# Mutating a nanobody against a DUF465 domain

A methionine sits on a helix in this binding site, offering a flexible, nonpolar side chain among glutamines, arginines and a glutamate. It belongs to the target, a DUF465 domain-containing protein from Pseudomonadota, and the binder is a nanobody (VHH). All structures and binding outcomes here come from computation, and none has been measured.

Target sequence: MPIDALRWRREAKNQGVLMFPEYRDLIARLQAEGTHKRFLSLYQKHKDLDLQISALKRQDSGTAHVQLDMLKREKLRVKDELYELLRQEAAAS

Starting nanobody: QVQLQESGGGLVQAGGSLRLSCAASGYISSITIMGWYRQAPGKEREFVAAIMRSGSTAYADSVKGRFTISRDNAKNTVYLQMNSLKPEDTAVYYCAALPFRRGRYYDYWGQGTQVTVSS

Residues are numbered sequentially along each chain, not by an antibody scheme. At the start, the binder's CDR2 lies against target Met70, Arg73, Glu74 and Arg77. CDR3 reaches target Leu51, Gln52, Ala55, Leu56 and Gln59, while framework residues Tyr37 and Phe47 meet target Gln67 and Val66. Every mutation is in the binder, and each mutant is compared with the parent sequence, the best design so far.

## 1. Serine 56 to threonine

Changing serine 56 to threonine in CDR2 leaves predicted binding about the same. Both side chains hydrogen-bond to target Glu74 and Arg77, and the added methyl group seems to contribute little. The parent sequence keeps Ser56.

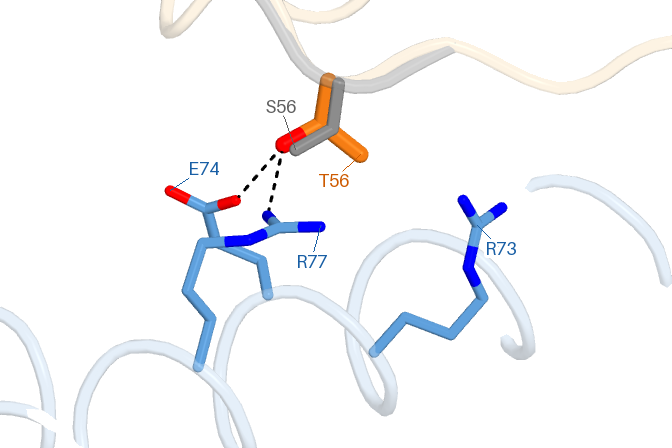
Serine 56 to threonine, with the old side chain in gray, the new one in orange, and target Arg73, Glu74 and Arg77 in blue. Throughout, dashed lines are the polar contacts of just the one model drawn; the text goes by what most predictions agree on, which may be fewer bonds.

## 2. Serine 56 to aspartate

Serine 56 to aspartate is computed to be neutral and is not kept. Salt bridges with target Arg73 and Arg77 replace the hydrogen bonds to Glu74 and Arg77. The cost of desolvating a carboxylate near target Glu74 may cancel the new attraction.

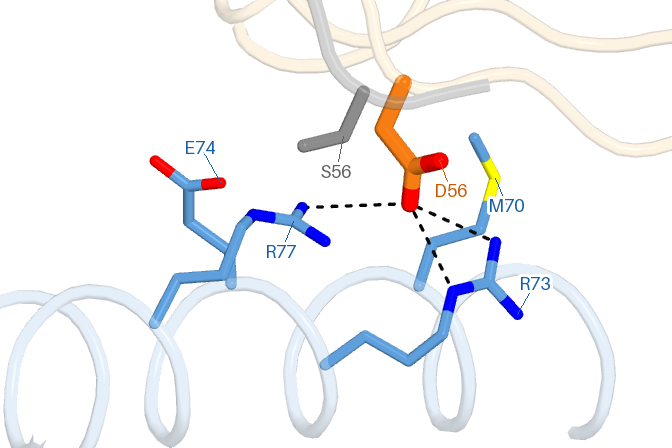
Serine 56 to aspartate beside target Met70, Arg73, Glu74 and Arg77.

## 3. Positions 56, 100 and 104

Serine 56 to tyrosine, with phenylalanine 100 to asparagine and arginine 104 to aspartate in CDR3, is predicted to impair binding. In the parent sequence, Ser56 bonds to target Glu74 and Arg77, Phe100 rests on target Leu51, Gln52 and Ala55, and Arg104 only grazes the target. The mutant cannot be placed reliably, so its contacts offer no explanation, and it is dropped.

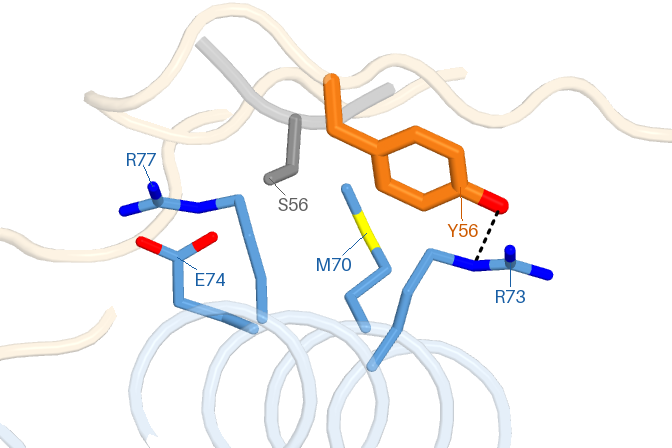
Serine 56 to tyrosine, with target Met70, Arg73, Glu74 and Arg77.

## 4. Methionine 52 to phenylalanine

Methionine 52 to phenylalanine in CDR2 is computed to be strongly unfavorable. Met52 lies against target Met70 and Glu74, whereas the mutant has no dependable bound arrangement. A rigid ring may not fit where a flexible chain does. Met52 stays.

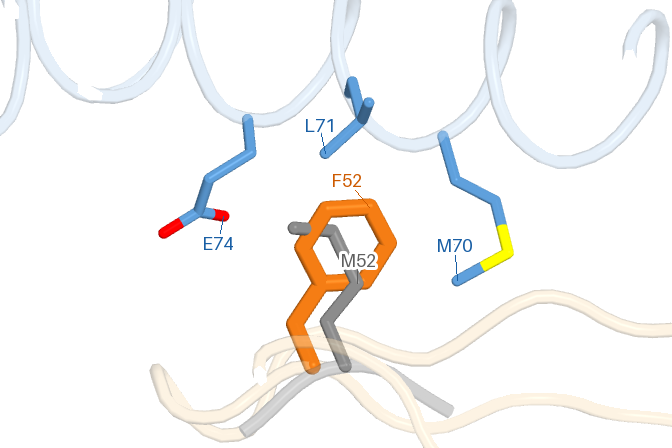
Methionine 52 to phenylalanine, with target Met70, Leu71 and Glu74.

## 5. Serine 56 to isoleucine

Serine 56 to isoleucine is predicted to improve binding. The hydrogen bonds to target Glu74 and Arg77 give way to packing against Arg73 and Glu74. These charged residues have nonpolar stems, and covering them may be worth more than the polar contacts of serine, threonine or aspartate, which compete with water. This mutant becomes the parent sequence.

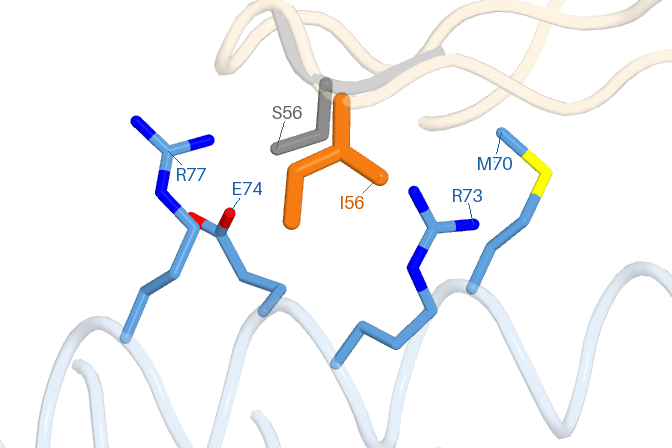
Serine 56 to isoleucine near target Met70, Arg73, Glu74 and Arg77.

## 6. Isoleucine 51 to serine

Isoleucine 51 to serine in CDR2 makes little difference to computed binding. Either residue only brushes target Met70, so there is little contact to gain or lose. The parent sequence retains Ile51.

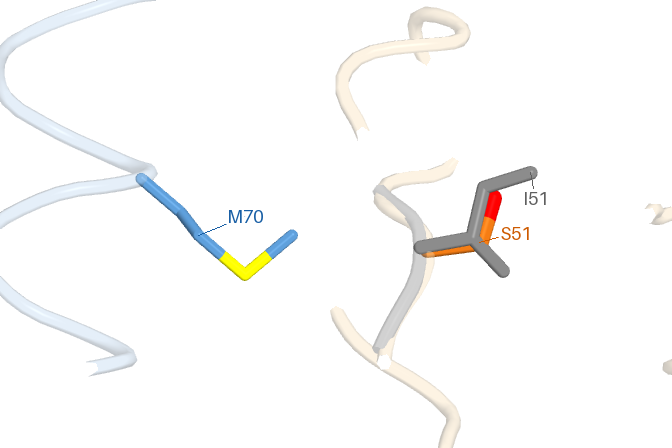
Isoleucine 51 to serine, with target Met70.

## 7. Positions 52 and 105

Methionine 52 to leucine and tyrosine 105 to phenylalanine are together computed to be favorable. Leu52 contacts target Met70, Leu71 and Glu74, as Met52 does in the parent sequence. In CDR3, Phe105 gives up the hydroxyl's hydrogen bond to target Gln52, but keeps the packing against Gln52, Leu56 and Leu71 and the backbone bond to Gln59.

Elsewhere, binder Phe100 regains contact with target Leu51, while binder Leu98 eases away from target Gln67. Leucine may fill the same space with less flexibility to lose, and phenylalanine may be easier to bury, but their shares cannot be separated. Both mutations are carried forward.

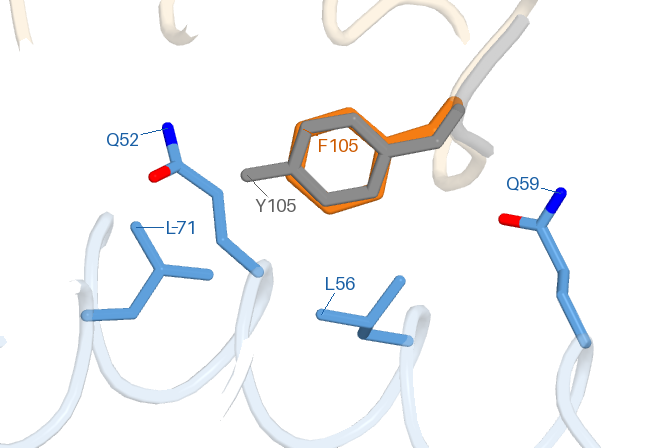
Tyrosine 105 to phenylalanine among target Gln52, Leu56, Gln59 and Leu71.

## 8. Positions 32, 58 and 98

Combining threonine 32 to serine, alanine 58 to glycine and leucine 98 to lysine, one in each CDR, is predicted to improve binding. Ser32 hydrogen-bonds to target Gln52, which Thr32 hardly reaches. Gly58 gives up alanine's packing against target Met70, and position 98 trades a glancing contact with target Gln67 for one with Asp60.

Binder Phe47 gains target Gln67, and binder Phe105 exchanges target Leu71 for Ala55. The new hydrogen bond or a small resettling of the interface could explain the gain, though no single mutation can be credited. All three enter the parent sequence.

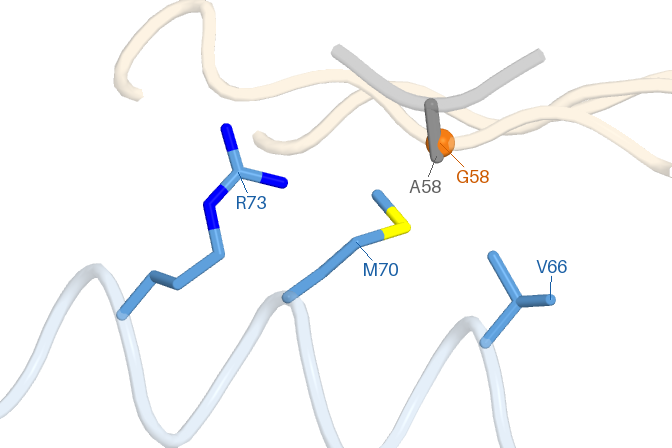
Alanine 58 to glycine beside target Val66, Met70 and Arg73.

## 9. Positions 52, 103 and 105

Leucine 52 to phenylalanine, glycine 103 to asparagine and phenylalanine 105 to tyrosine are jointly predicted to impair binding severely. In CDR3, Asn103 keeps the backbone bond to target Arg58, and Tyr105 adds a hydrogen bond to target Gln52. Phe52 still meets target Met70 and Leu71 but leaves Glu74 for Gln67.

Around it, binder Ser54 loses its bond to target Glu74, and binder Ile56 and Thr57 lose their hold on target Arg73. Together with mutant 4, this suggests that a ring at 52 pries CDR2 away. The parent sequence stands.

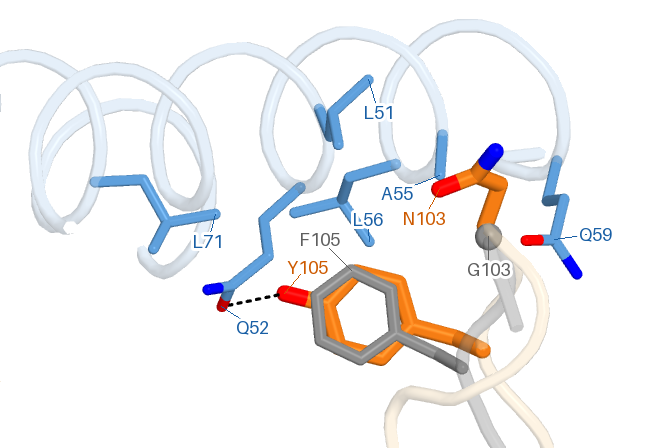
Phenylalanine 105 to tyrosine and glycine 103 to asparagine, with target Gln52, Ala55, Leu56 and Gln59.

## 10. Positions 57 and 100

The pairing of threonine 57 to phenylalanine with phenylalanine 100 to arginine is computed to be highly unfavorable. Phe57 preserves CDR2's backbone bond to target Arg73. Arg100 forms a salt bridge with target Asp48 but abandons Leu51, Gln52 and Ala55.

Binder Ile33 gains target Leu71, yet CDR3 loses its backbone bonds to target Arg58 and Gln59, and binder Phe105 leaves target Gln52. The salt bridge appears a poor substitute for a well-seated loop. Neither mutation is kept.

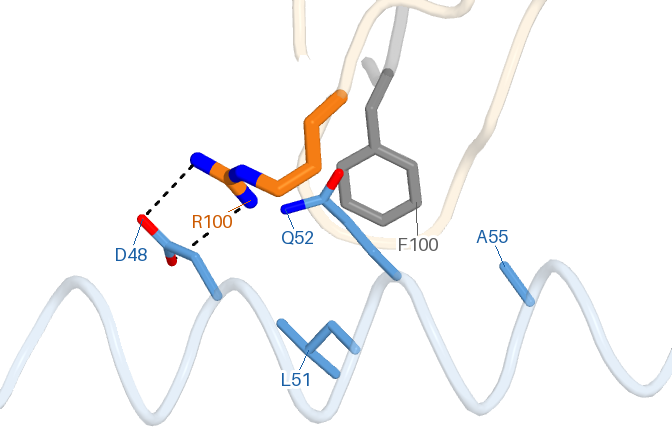
Phenylalanine 100 to arginine near target Asp48, Leu51, Gln52 and Ala55.

## 11. Positions 58 and 104

Glycine 58 to lysine with arginine 104 to tyrosine is predicted to impair binding. Both original residues make only faint contact. Lys58 now presses against target Val66 and Met70 and forms a salt bridge with Asp69, while Tyr104 lies on target Gln59. However, binder Phe47 loses target Gln67 and binder Ile56 loses target Met70, so the added bulk may disturb neighboring packing. The mutant is set aside.

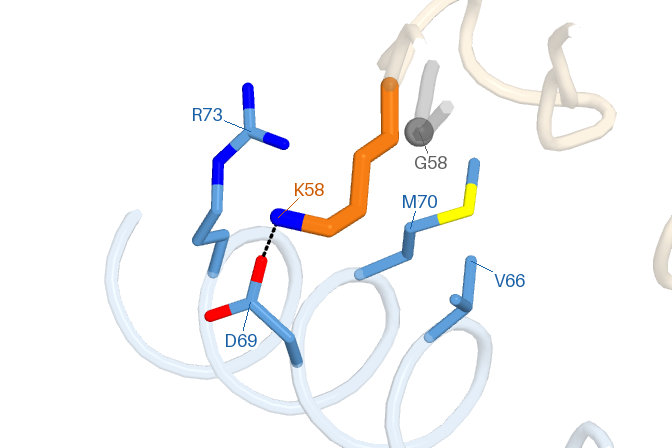
Glycine 58 to lysine, with target Val66, Asp69, Met70 and Arg73.

## 12. Glycine 58 to methionine

Glycine 58 to methionine is computed to be strongly unfavorable. Where glycine scarcely meets the target, Met58 contacts target Val66, Asp69 and Met70. Binder Tyr37 and Lys98 also gain contacts, but Phe47 again loses target Gln67. A long side chain here may act as a wedge, adding contacts while spoiling the overall fit. Gly58 stays.

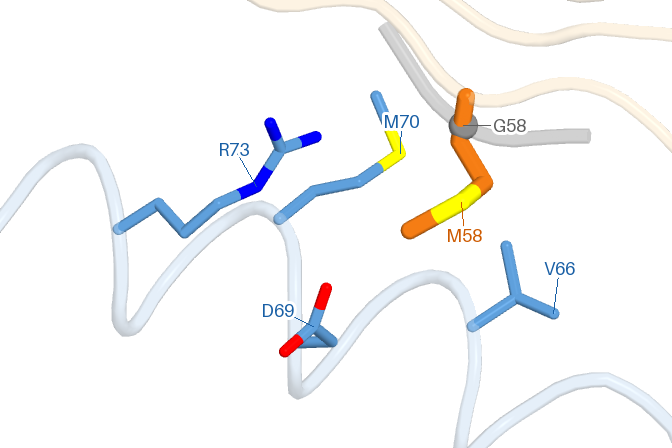
Glycine 58 to methionine beside target Val66, Asp69, Met70 and Arg73.

## 13. Positions 104 and 107

Arginine 104 to glutamate and aspartate 107 to threonine, both in CDR3, leave predicted binding essentially unchanged. Arg104 skims target Ala55 and Gln59, and Glu104 skims Arg58 and Gln59. Position 107 has no lasting target contact in either form. Neither mutation is adopted.

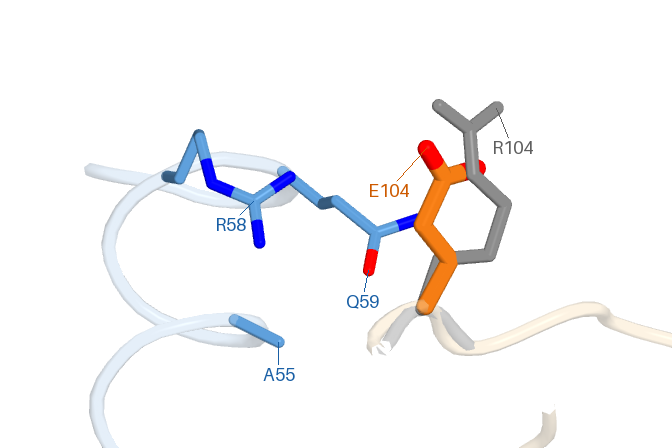
Arginine 104 to glutamate near target Ala55, Arg58 and Gln59.

## 14. Isoleucine 28 to threonine

Isoleucine 28 to threonine in CDR1 is computed to be neutral. Neither residue engages the target steadily, which probably explains the indifference. The parent sequence is unchanged.

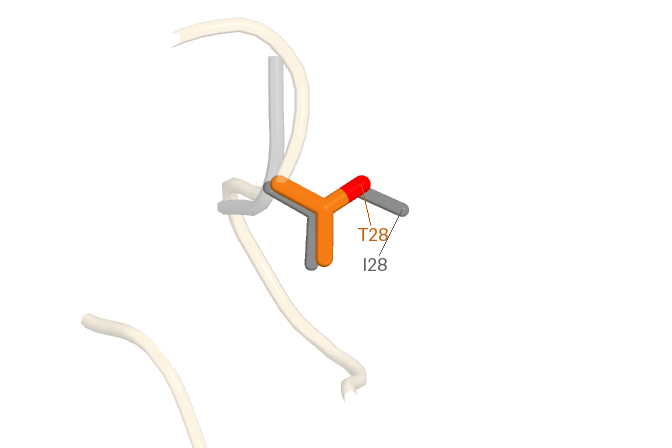
Isoleucine 28 to threonine, with no target residue close enough to draw.

## 15. Positions 100 and 105

Phenylalanine 100 to aspartate plus phenylalanine 105 to proline is predicted to impair binding greatly. Both rings leave the target surface formed by Leu51, Gln52, Ala55 and Leu56. Asp100 brings a negative charge close to target Asp48, and Pro105 makes no persistent contact. The binder shifts, and its Gly103 loses the backbone bond to target Arg58. Lost packing and charge repulsion may both contribute, and the mutant is dropped.

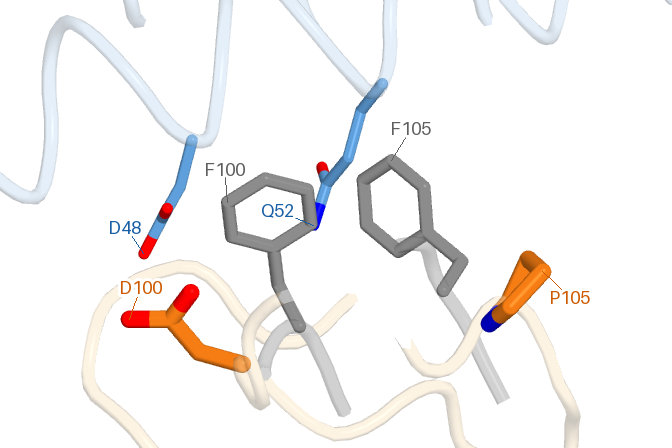
Phenylalanine 100 to aspartate and phenylalanine 105 to proline near target Asp48 and Gln52, with the old binder laid onto the new pose.

## 16. Arginine 104 to glutamate

On its own, arginine 104 to glutamate has no appreciable effect on computed binding. As in mutant 13, light contact with target Ala55 and Gln59 becomes light contact with Arg58 and Gln59. The position seems too peripheral for charge reversal to matter, and Arg104 stays.

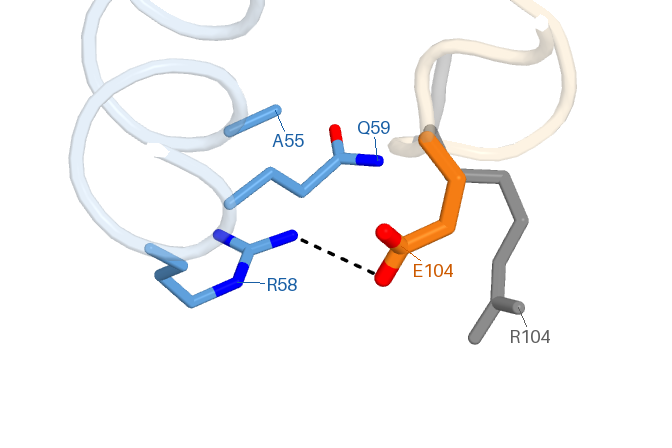
Arginine 104 to glutamate, with target Ala55, Arg58 and Gln59.

## 17. Positions 52, 56 and 105

Leucine 52 to alanine, isoleucine 56 to glycine and phenylalanine 105 to tyrosine are together computed to be very unfavorable. No reliable complex emerges, so the new contacts are unknown. In the parent sequence, Leu52 and Ile56 between them cover target Met70, Leu71, Arg73 and Glu74, and shortening both plausibly hollows out this patch. Any effect of Tyr105 cannot be separated, and none of the mutations is kept.

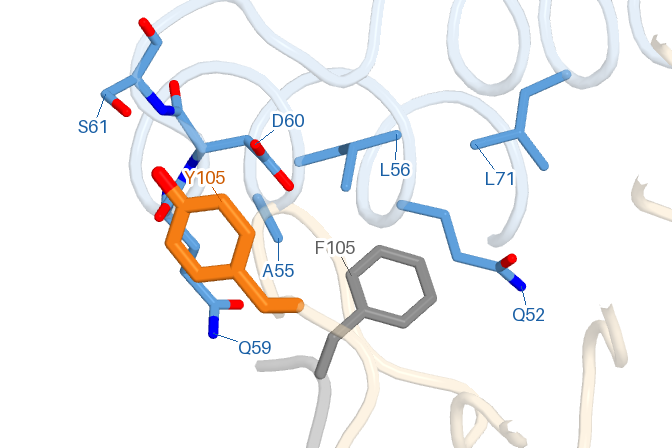
Phenylalanine 105 to tyrosine near target Gln52, Ala55, Leu56 and Gln59, with the mutant laid onto the earlier design's pose.

## 18. Threonine 57 to tryptophan

With threonine 57 to tryptophan, predicted binding holds about level. The hydrogen bond to target Arg73 comes from the binder's backbone and survives the larger side chain. This tolerance suggests that Arg100 is the main liability in mutant 10. Thr57 is retained.

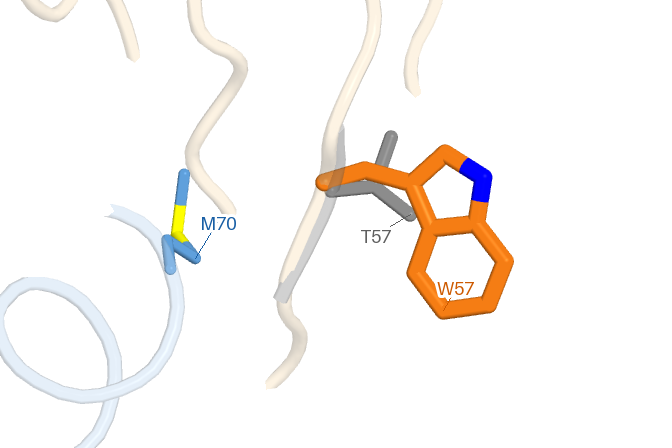
Threonine 57 to tryptophan, with target Met70.

## 19. Leucine 52 to isoleucine

Leucine 52 to isoleucine is computed to be neutral. Ile52 loses target Leu71 but keeps Met70 and Glu74, so an aliphatic chain of the same size appears sufficient. The parent sequence keeps Leu52.

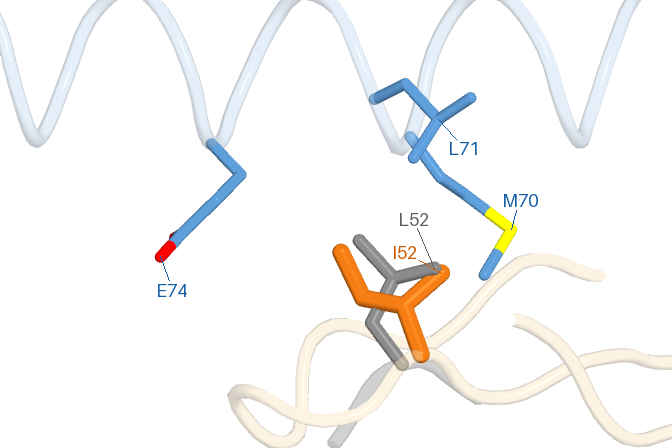
Leucine 52 to isoleucine beside target Met70, Leu71 and Glu74.

## The resulting design

Mutant 8 is the best overall: QVQLQESGGGLVQAGGSLRLSCAASGYISSISIMGWYRQAPGKEREFVAAILRSGITGYADSVKGRFTISRDNAKNTVYLQMNSLKPEDTAVYYCAAKPFRRGRFYDYWGQGTQVTVSS

It carries Ser32, Leu52, Ile56, Gly58, Lys98 and Phe105. Together these mutations are predicted to improve binding greatly over the start, and the interface is modelled with confidence.

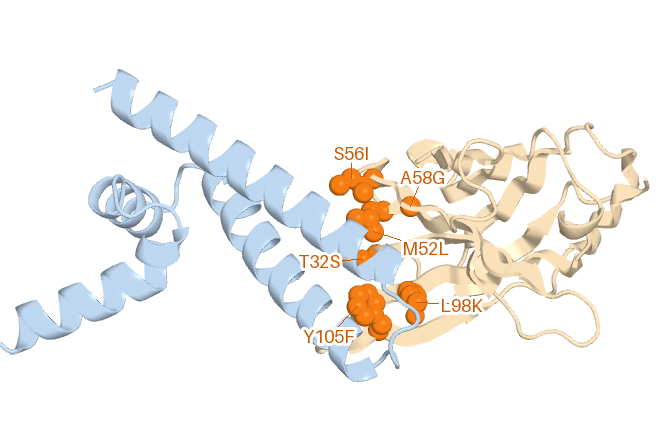
The whole final complex, with the target in pale blue, the binder in pale orange, and side chains that differ from the start as orange spheres.

## What this target wants from a binder

The predictions favor medium-sized aliphatic side chains around target Met70 and the stems of Arg73 and Glu74: leucine or isoleucine at binder position 52, and isoleucine at 56. They also favor a very small residue at binder position 58. Over target Leu51, Gln52, Ala55 and Leu56, the preferred design places phenylalanines at 100 and 105, although these positions change only in combined mutants.

Hydrogen bonds surround this packing. Binder Ser32, Tyr37 and Ser54 meet target Gln52, Gln67 and Glu74, respectively, and the binder backbone at 57, 103 and 105 meets target Arg73, Arg58 and Gln59. Binder positions 28, 51, 57, 104 and 107 each accept a substitution with little predicted effect.

The predictions argue against a ring at 52, a long side chain at 58 and, less directly, a charge at 100 or shortening 52 and 56 together. None of the mutants that add a salt bridge is predicted to improve binding, so close nonpolar fit looks like the better guide on this surface.